Designing a nanobody against Immunity protein 51

The target is Immunity protein 51 from Actinomycetes, possibly a single domain of it: MPFLVVERDQFVARFPASPADDLEQLEDQDFYVTLTGGPTYYATVMTLGAIDAALRRWAVTGEAAGGRYFFTTDLVITPRPGLTAMIDAIEGLVREGEIGGACQVIPDPT

The starting nanobody, numbered sequentially along its chain, is: QVQLQESGGGLVQAGGSLRLSCAASGRVSIVRLMGWFRQAPGKEREFVAAVGRLRDKAYYADSVKGRFTISRDNAKNTVFLQMNSLKPEDTAVYYCAGMVEIRDIFDPNDYDYWGKGTQVTVSS

This is the structural model for those sequences.
């Protein structure tokens, strides 16, 4: 599976994608965000809709105490689906200096 | 600290289906992502599919997307791989793997725990 790449002035975002993915319908996506001259961060970017759908499914399956909680690290929540909205959120985190507090540093993916 | 055991492999005709299971035991809560890899004779181990612990997002290799489905049953600490529309090219040993810290989900070297593998053979 290839990584797709989006470049901005302060960072490069890489994310795994399939040819079958509709990028503007994304609701749950992993990103690898490399700051210019800096480290790489891992981010989990999800919509409120994706979180709600997960909680409702888990109420049926019994996962996460029957859907009583949602938890993941490095979580960034966006109000709208799609790659454009997700990249805009990441860019905001970078510009405001929040990405280092919100997301974990990892080695570059190969 | 985490043991993985695959089951469900076997011989199947092309076009058929198999479901692999990976039972996890030990300190299973430290594993943040579970995946399947496969290795054909003389080839390197290649990524098949992965799913996160408390997420619905799954990743698939392009060669299996639309045919294979990864899923979890956290109550049984088990990950499944439903393999449909099997082809002779899917013949391999299938390995279950677990990643503690999120790193490159496609790189087998970034996975910390491995099962012993289960053989899948697809006859033409």
């Amino acid at each position: 599976m290839p990584f797709l790449v989006v470049e901005r002035d302060q960072f490069v975002a890489r994310f795994p994608a399939s040819p079958a993915d509709d990028l503007e319908q994304l609701e749950d996506q992993d990103f690898y965000v490399t700051l210019t001259g800096g480290p790489t961060y891992y981010a989990t970017v999800m919509t409120l809709g994706a979180i709600d759908a997960a909680l409702r499914r888990w109420a049926v399956t019994g996962e996460a105490a029957g859907g009583r909680y949602f938890f993941t690290t490095d979580l960034v929540i966006t109000p709208r689906p799609g790659l454009t909205a997700m990249i805009d959120a990441i860019e905001g985190l970078v510009r405001e200096g929040e990405i280092g507090g919100a997301c974990q540093v990892i080695p570059d993916p190969t | 600290q985490v043991q993985l055991q695959e089951s469900g492999g076997g011989l199947v005709q092309a076009g058929g289906s198999l479901r692999l299971s990976c039972a996890a035991s030990g300190r299973v809560s430290i594993v943040r992502l579970m995946g399947w890899f496969r290795q054909a004779p003389g080839k390197e181990r290649e990524f098949v599919a992965a799913v996160g612990r408390l997420r619905d997002k799954a990743y698939y290799a392009d060669s299996v997307k639309g045919r294979f489905t990864i899923s979890r049953d956290n109550a049984k600490n088990t990950v499944f791989l439903q393999m449909n529309s099997l082809k002779p090219e899917d013949t391999a040993v299938y390995y279950c793997a677990g990643m503690v810290e999120i790193r490159d989900i496609f790189d087998p070297n970034d996975y910390d725990y491995w099962g012993k593998g289960t053989q899948v053979t697809v006859s033409s």

All the structures and binding effects here come from computation, not from measurement.

We begin with I105L in CDR3, and predicted affinity rises. Leucine, like isoleucine, only grazes the target's P16 and Y32. The binder's Y59 gains a contact with target M1, but the contacts offer little explanation. This design becomes the template, the best so far, on which we build.

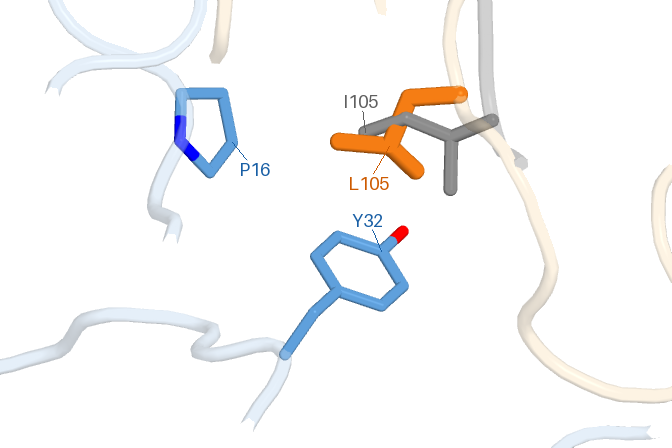
I105L near target P16 and Y32, with the old side chain gray, the new one orange and target residues blue. The close-ups each come from a single predicted structure, whose polar contacts are dashed; the text goes by what most predictions agree on, which may be fewer bonds.

Next come L54R, R55K and K57R in CDR2, with D104K in CDR3. Predicted binding is much weaker, and no reliable pose emerges. The original residues touch the target's W58, D28, D30 and F3, among others, so we can't single out a culprit.

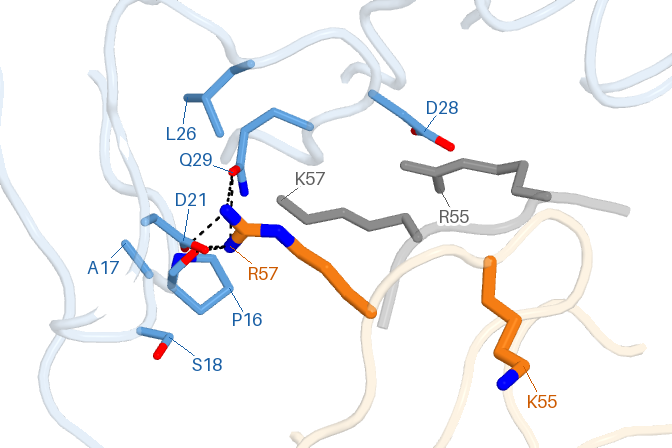
K57R and R55K, with target residues including D21, D28 and Q29.

What about R55K alone? The calculation strongly disfavors it. Arginine forms salt bridges with the target's D28 and D30 and rests against T44. Lysine keeps the charge, yet cannot be placed with confidence, so charge alone seems insufficient in this template, which we keep.

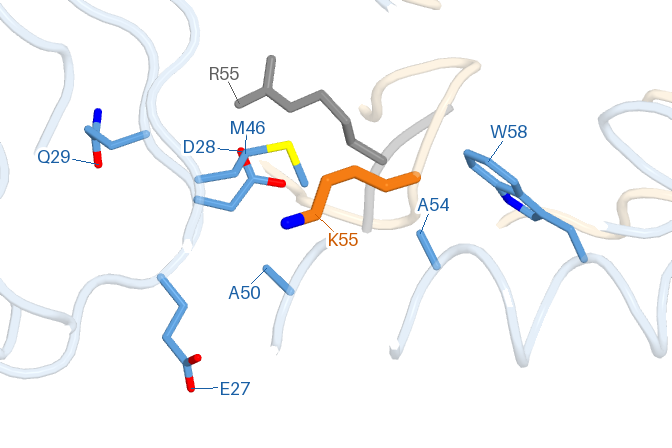
R55K laid onto the earlier design's pose, with target residues including D28, M46 and W58.

With D104N in CDR3, the modelled interaction gets stronger. Asparagine keeps aspartate's packing against target F3 and adds P109, hydrogen bonding to its backbone, while the binder's Y59 lets go of M1. An amide can donate a hydrogen bond where a carboxylate cannot, which may explain the gain. We carry N104 forward.

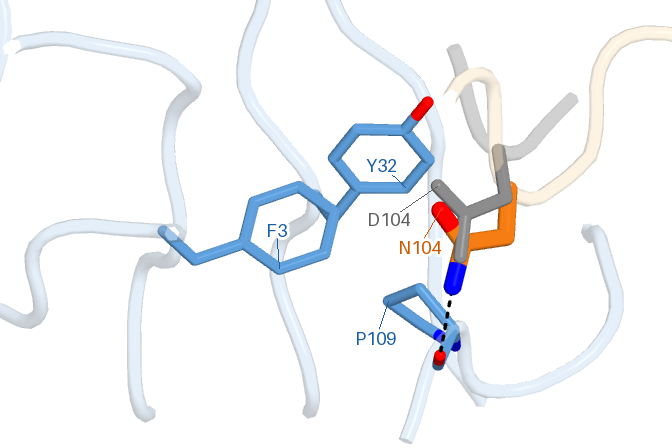
D104N with target F3, Y32 and P109.

Now we try R55Y, and predicted affinity falls sharply. Tyrosine lies against the target's D28 and T44 and hydrogen bonds to D30, but the salt bridges are gone, as is some packing by the binder's Y59 and R103. This acidic patch probably needs a positive partner, so arginine stays.

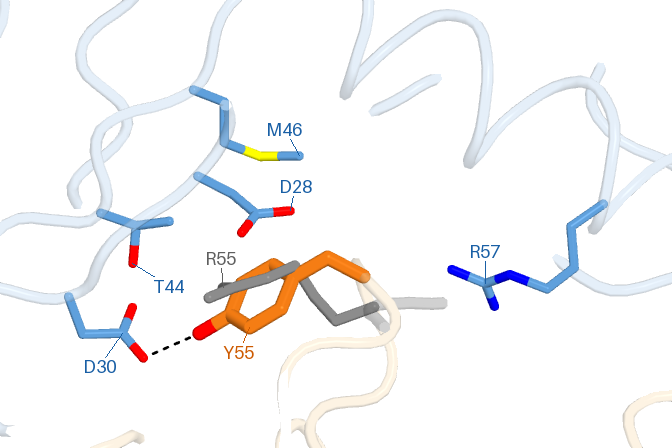
R55Y, with the old binder laid onto the new pose, near target D28, D30 and T44.

R32Y, in CDR1, makes predicted binding weaker. The binder's arginine has a hydrogen bond to target T73 and a salt bridge to D74, and tyrosine exchanges these for a hydrogen bond to target Y42. That appears to be a poor trade in this setting, and we leave it.

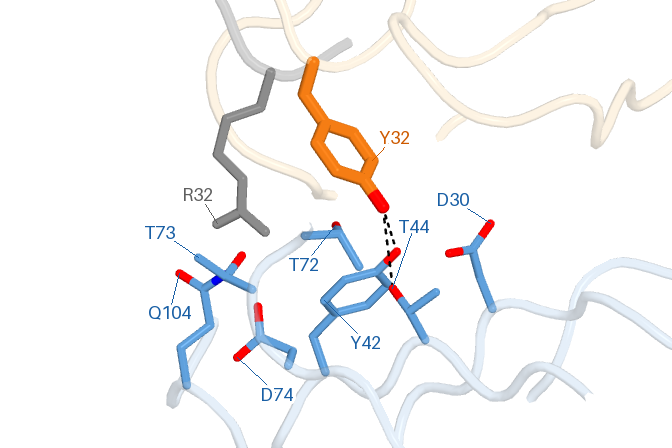
R32Y with target residues including Y42, T73 and D74.

Back in CDR3, R103G is favored by the calculation. Glycine gives up arginine's packing on target P107 but keeps the backbone hydrogen bond to target Y32. Perhaps the backbone does the useful work, and a large side chain gets in the way. G103 joins the template.

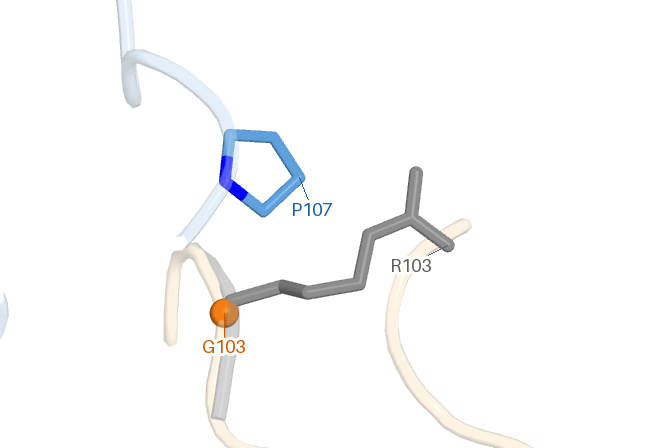
R103G beside target P107.

We return to R55K on this updated template, and predicted affinity falls. This time lysine does form the salt bridges to target D28 and D30, just as arginine does. The contacts don't explain the difference, and we retain arginine.

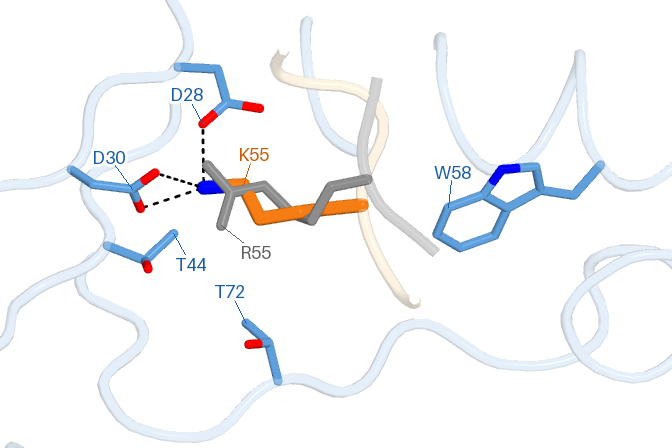
R55K with target residues including D28, D30 and T44.

D56N in CDR2 leaves predicted binding about the same. Aspartate's salt bridge to target R57 gives way to asparagine packing on target A54. That bridge therefore looks dispensable here, but with no gain, the template stands.

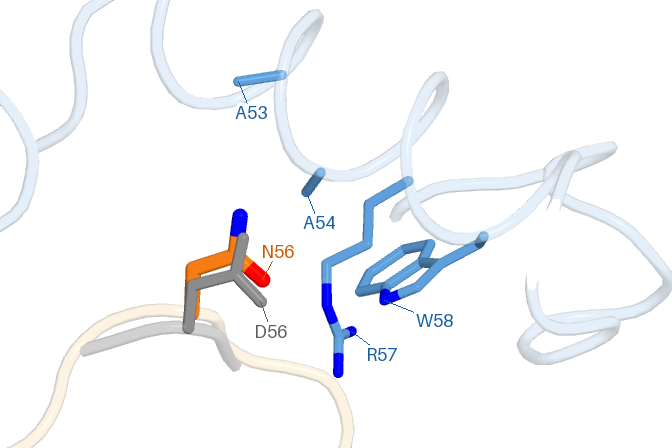
D56N with target A53, A54, R57 and W58.

When we make F106Q in CDR3, the modelled interaction gets weaker. Phenylalanine sits against the target's M1, F3 and P16, while glutamine holds only M1, adding a hydrogen bond to its backbone. A polar group seems a poor substitute for a ring on this hydrophobic patch, so F106 remains.

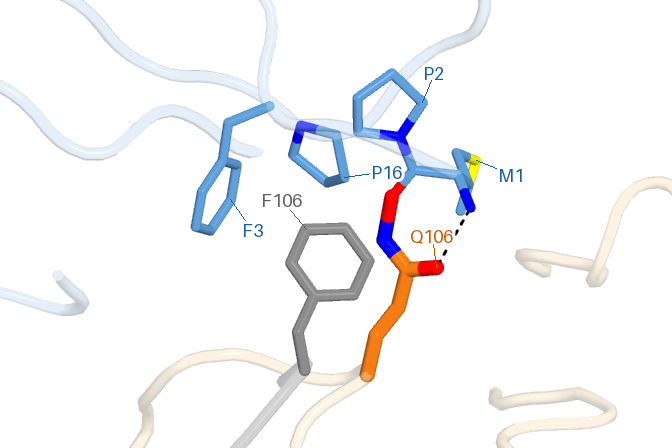
F106Q with target M1, P2, F3 and P16.

The next design combines R32Y, G52V, R55K and E101N, and predicted binding is stronger. The binder's Y32 now packs against target Y42 as well as hydrogen bonding to it. K55 keeps the salt bridges and nestles against target D28, T44, M46 and F70. V52 just brushes target D30, and position 101 makes no lasting contact before or after.

The neighbors change too. The binder's L54 moves from target W58 to F71 and T72, and its D56 gains a hydrogen bond to W58. R32Y and R55K were each disfavored alone, which suggests that the mutations depend on one another, but none can claim the credit. All four enter the template.

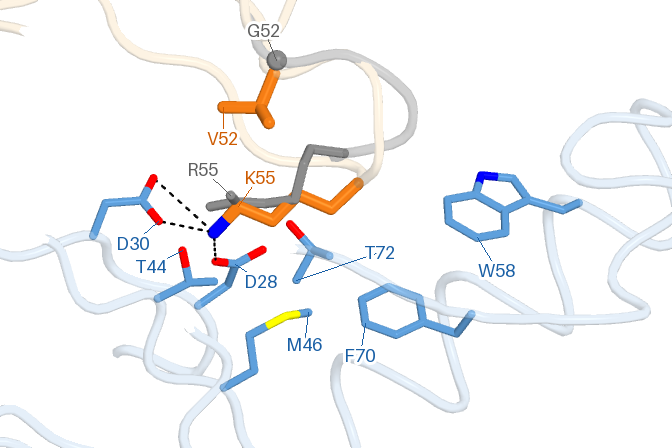
R55K and G52V with target residues including D28, D30, M46 and F70.

Now take V52P, L54A, D56F and L105G together. Predicted affinity drops steeply, and the calculation finds no convincing pose. The design removes the side chains that meet target F71, T72, R57, W58 and P16, and proline may distort CDR2. Any of these could matter, and we keep none of the mutations.

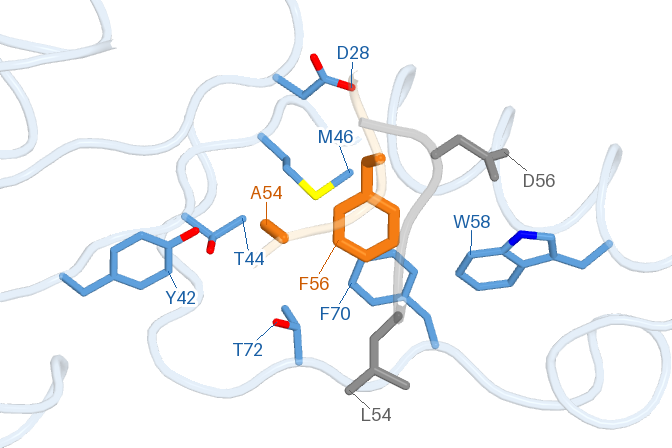
D56F and L54A with target residues including W58, F70 and T72.

G103F is strongly disfavored by the calculation. Phenylalanine keeps the backbone hydrogen bond to target Y32 and packs on P107, as arginine once did. But the binder's L105 loses its own backbone bond to target Y32, and K55 leaves M46. Bulk here plausibly disturbs the loop's fit, so glycine stays.

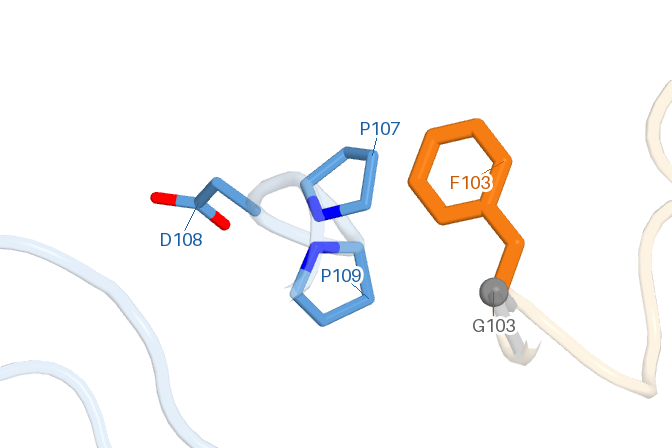
G103F with target P107, D108 and P109.

With N104Q, predicted binding is far weaker. The longer amide still touches target P109, but trades F3 for Y32 and shifts its hydrogen bond from the backbone of P109 to that of P107. The binder's L54 and K55 also lose packing. Reach seems to matter as well as chemistry, and we keep asparagine.

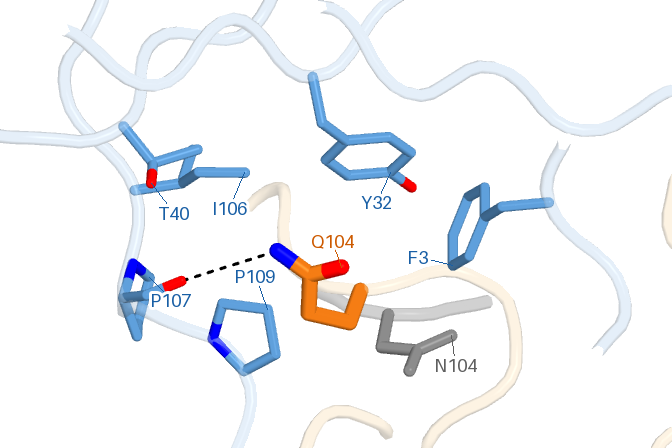
N104Q with target residues including F3, Y32, P107 and P109.

What if we put the CDR1 arginine back, with Y32R? Predicted affinity falls. Arginine leaves target Y42 and recovers the hydrogen bond to T73, but not the salt bridge to D74. The binder's L54 also loses F71 and T72. The better residue at 32 apparently depends on its surroundings, and this template keeps tyrosine.

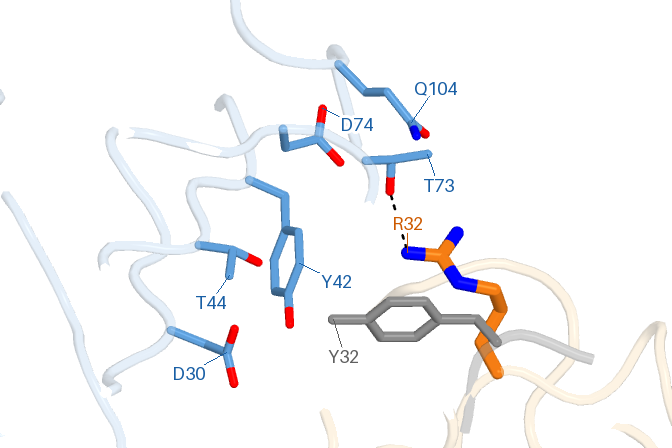
Y32R with target residues including Y42, T73 and D74.

Y32N, L54F, K55P and D56T together make the modelled interaction much weaker, with no trustworthy pose. They replace the residues that engage target Y42, F71, D28, D30 and R57. Losing the charge at 55 is a plausible cause, though this design can't isolate it. The template is unchanged.

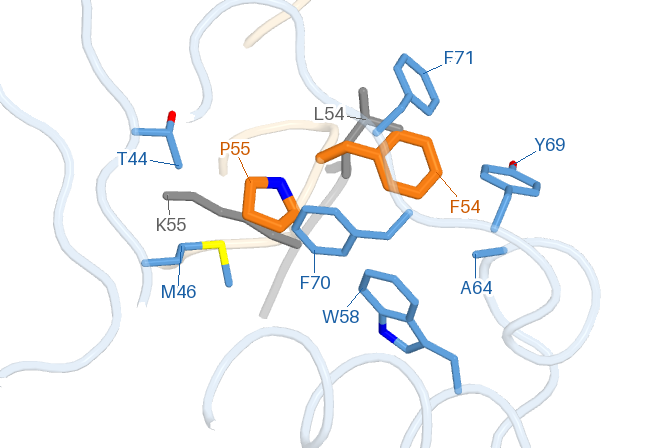
K55P and L54F with target residues including M46, F70 and F71.

For Y32Q, D56N, Y59T and N104D, predicted affinity falls a long way, and the pose is unresolved. The design removes the tyrosines facing target Y42 and D30 and reverses the earlier gain at 104. D56N was neutral in an older template, but we can't apportion the loss here. We discard the set.

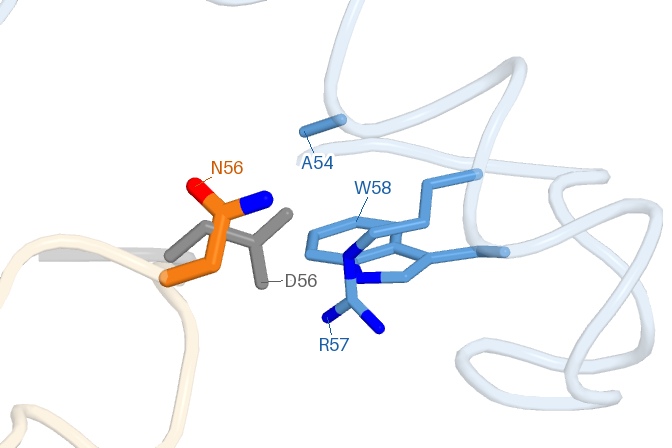
D56N laid onto the earlier design's pose, with target A54, R57 and W58.

Y59L alone, in CDR2, gives much weaker predicted binding and no dependable pose. Tyrosine packs against target P16 and D30 and hydrogen bonds to both the side chain and backbone of D30. Leucine offers neither ring nor hydroxyl, which probably accounts for the loss. Y59 stays.

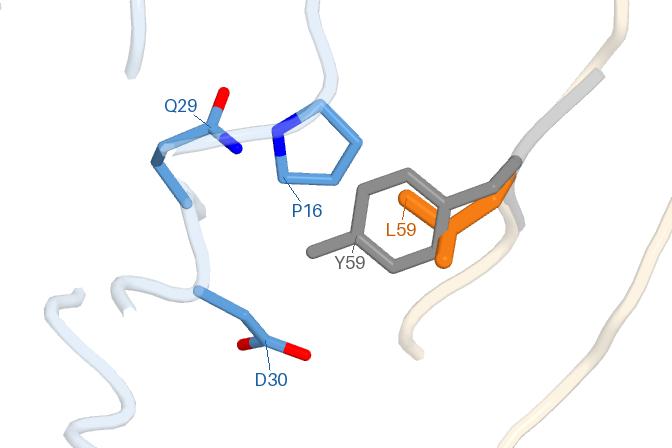
Y59L with target P16, Q29 and D30.

With K55Q, the modelled interaction weakens greatly. Glutamine forms no salt bridges and only skims the target's D28, D30, T44, M46 and W58, while the binder's L54 and D56 lose contacts too. As with tyrosine, a neutral residue seems unable to anchor CDR2 here, so we keep lysine.

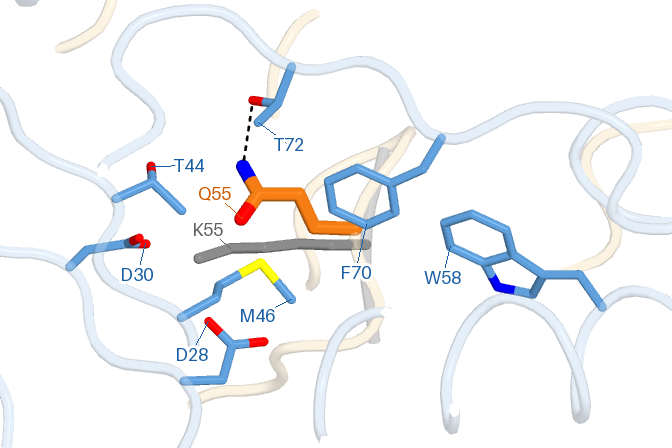
K55Q with target residues including D28, D30, T44 and M46.

The best design overall carries R32Y, G52V, R55K, E101N, R103G, D104N and I105L. Its predicted binding is far stronger than at the start, and its interface is modelled with confidence. Its sequence is: QVQLQESGGGLVQAGGSLRLSCAASGRVSIVYLMGWFRQAPGKEREFVAAVVRLKDKAYYADSVKGRFTISRDNAKNTVFLQMNSLKPEDTAVYYCAGMVNIGNLFDPNDYDYWGKGTQVTVSS

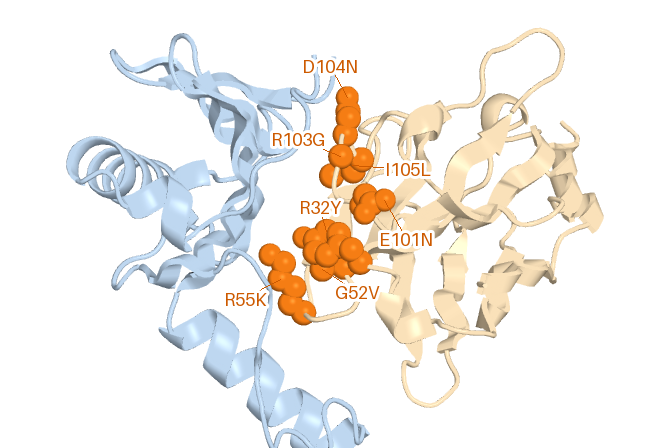
The whole final complex, with the target pale blue, the binder pale orange and side chains that differ from the start as orange spheres.

So what does this target want from a binder? The predictions favor a positive side chain at binder position 55, facing target D28 and D30, and a tyrosine at 59 that packs on P16 and hydrogen bonds to D30. Lysine at 55 and tyrosine at 32, against target Y42, are favored in the combination with V52 and N101, though each loses when introduced alone.

In CDR3, the predictions favor glycine at 103 and leucine at 105, whose backbones bond to target Y32. They prefer a short neutral amide at 104, reaching target P109, and an aromatic ring at 106, against F3 and P16. They argue against a neutral residue at 55, leucine at 59, bulk at 103, a longer amide at 104 and polar glutamine at 106.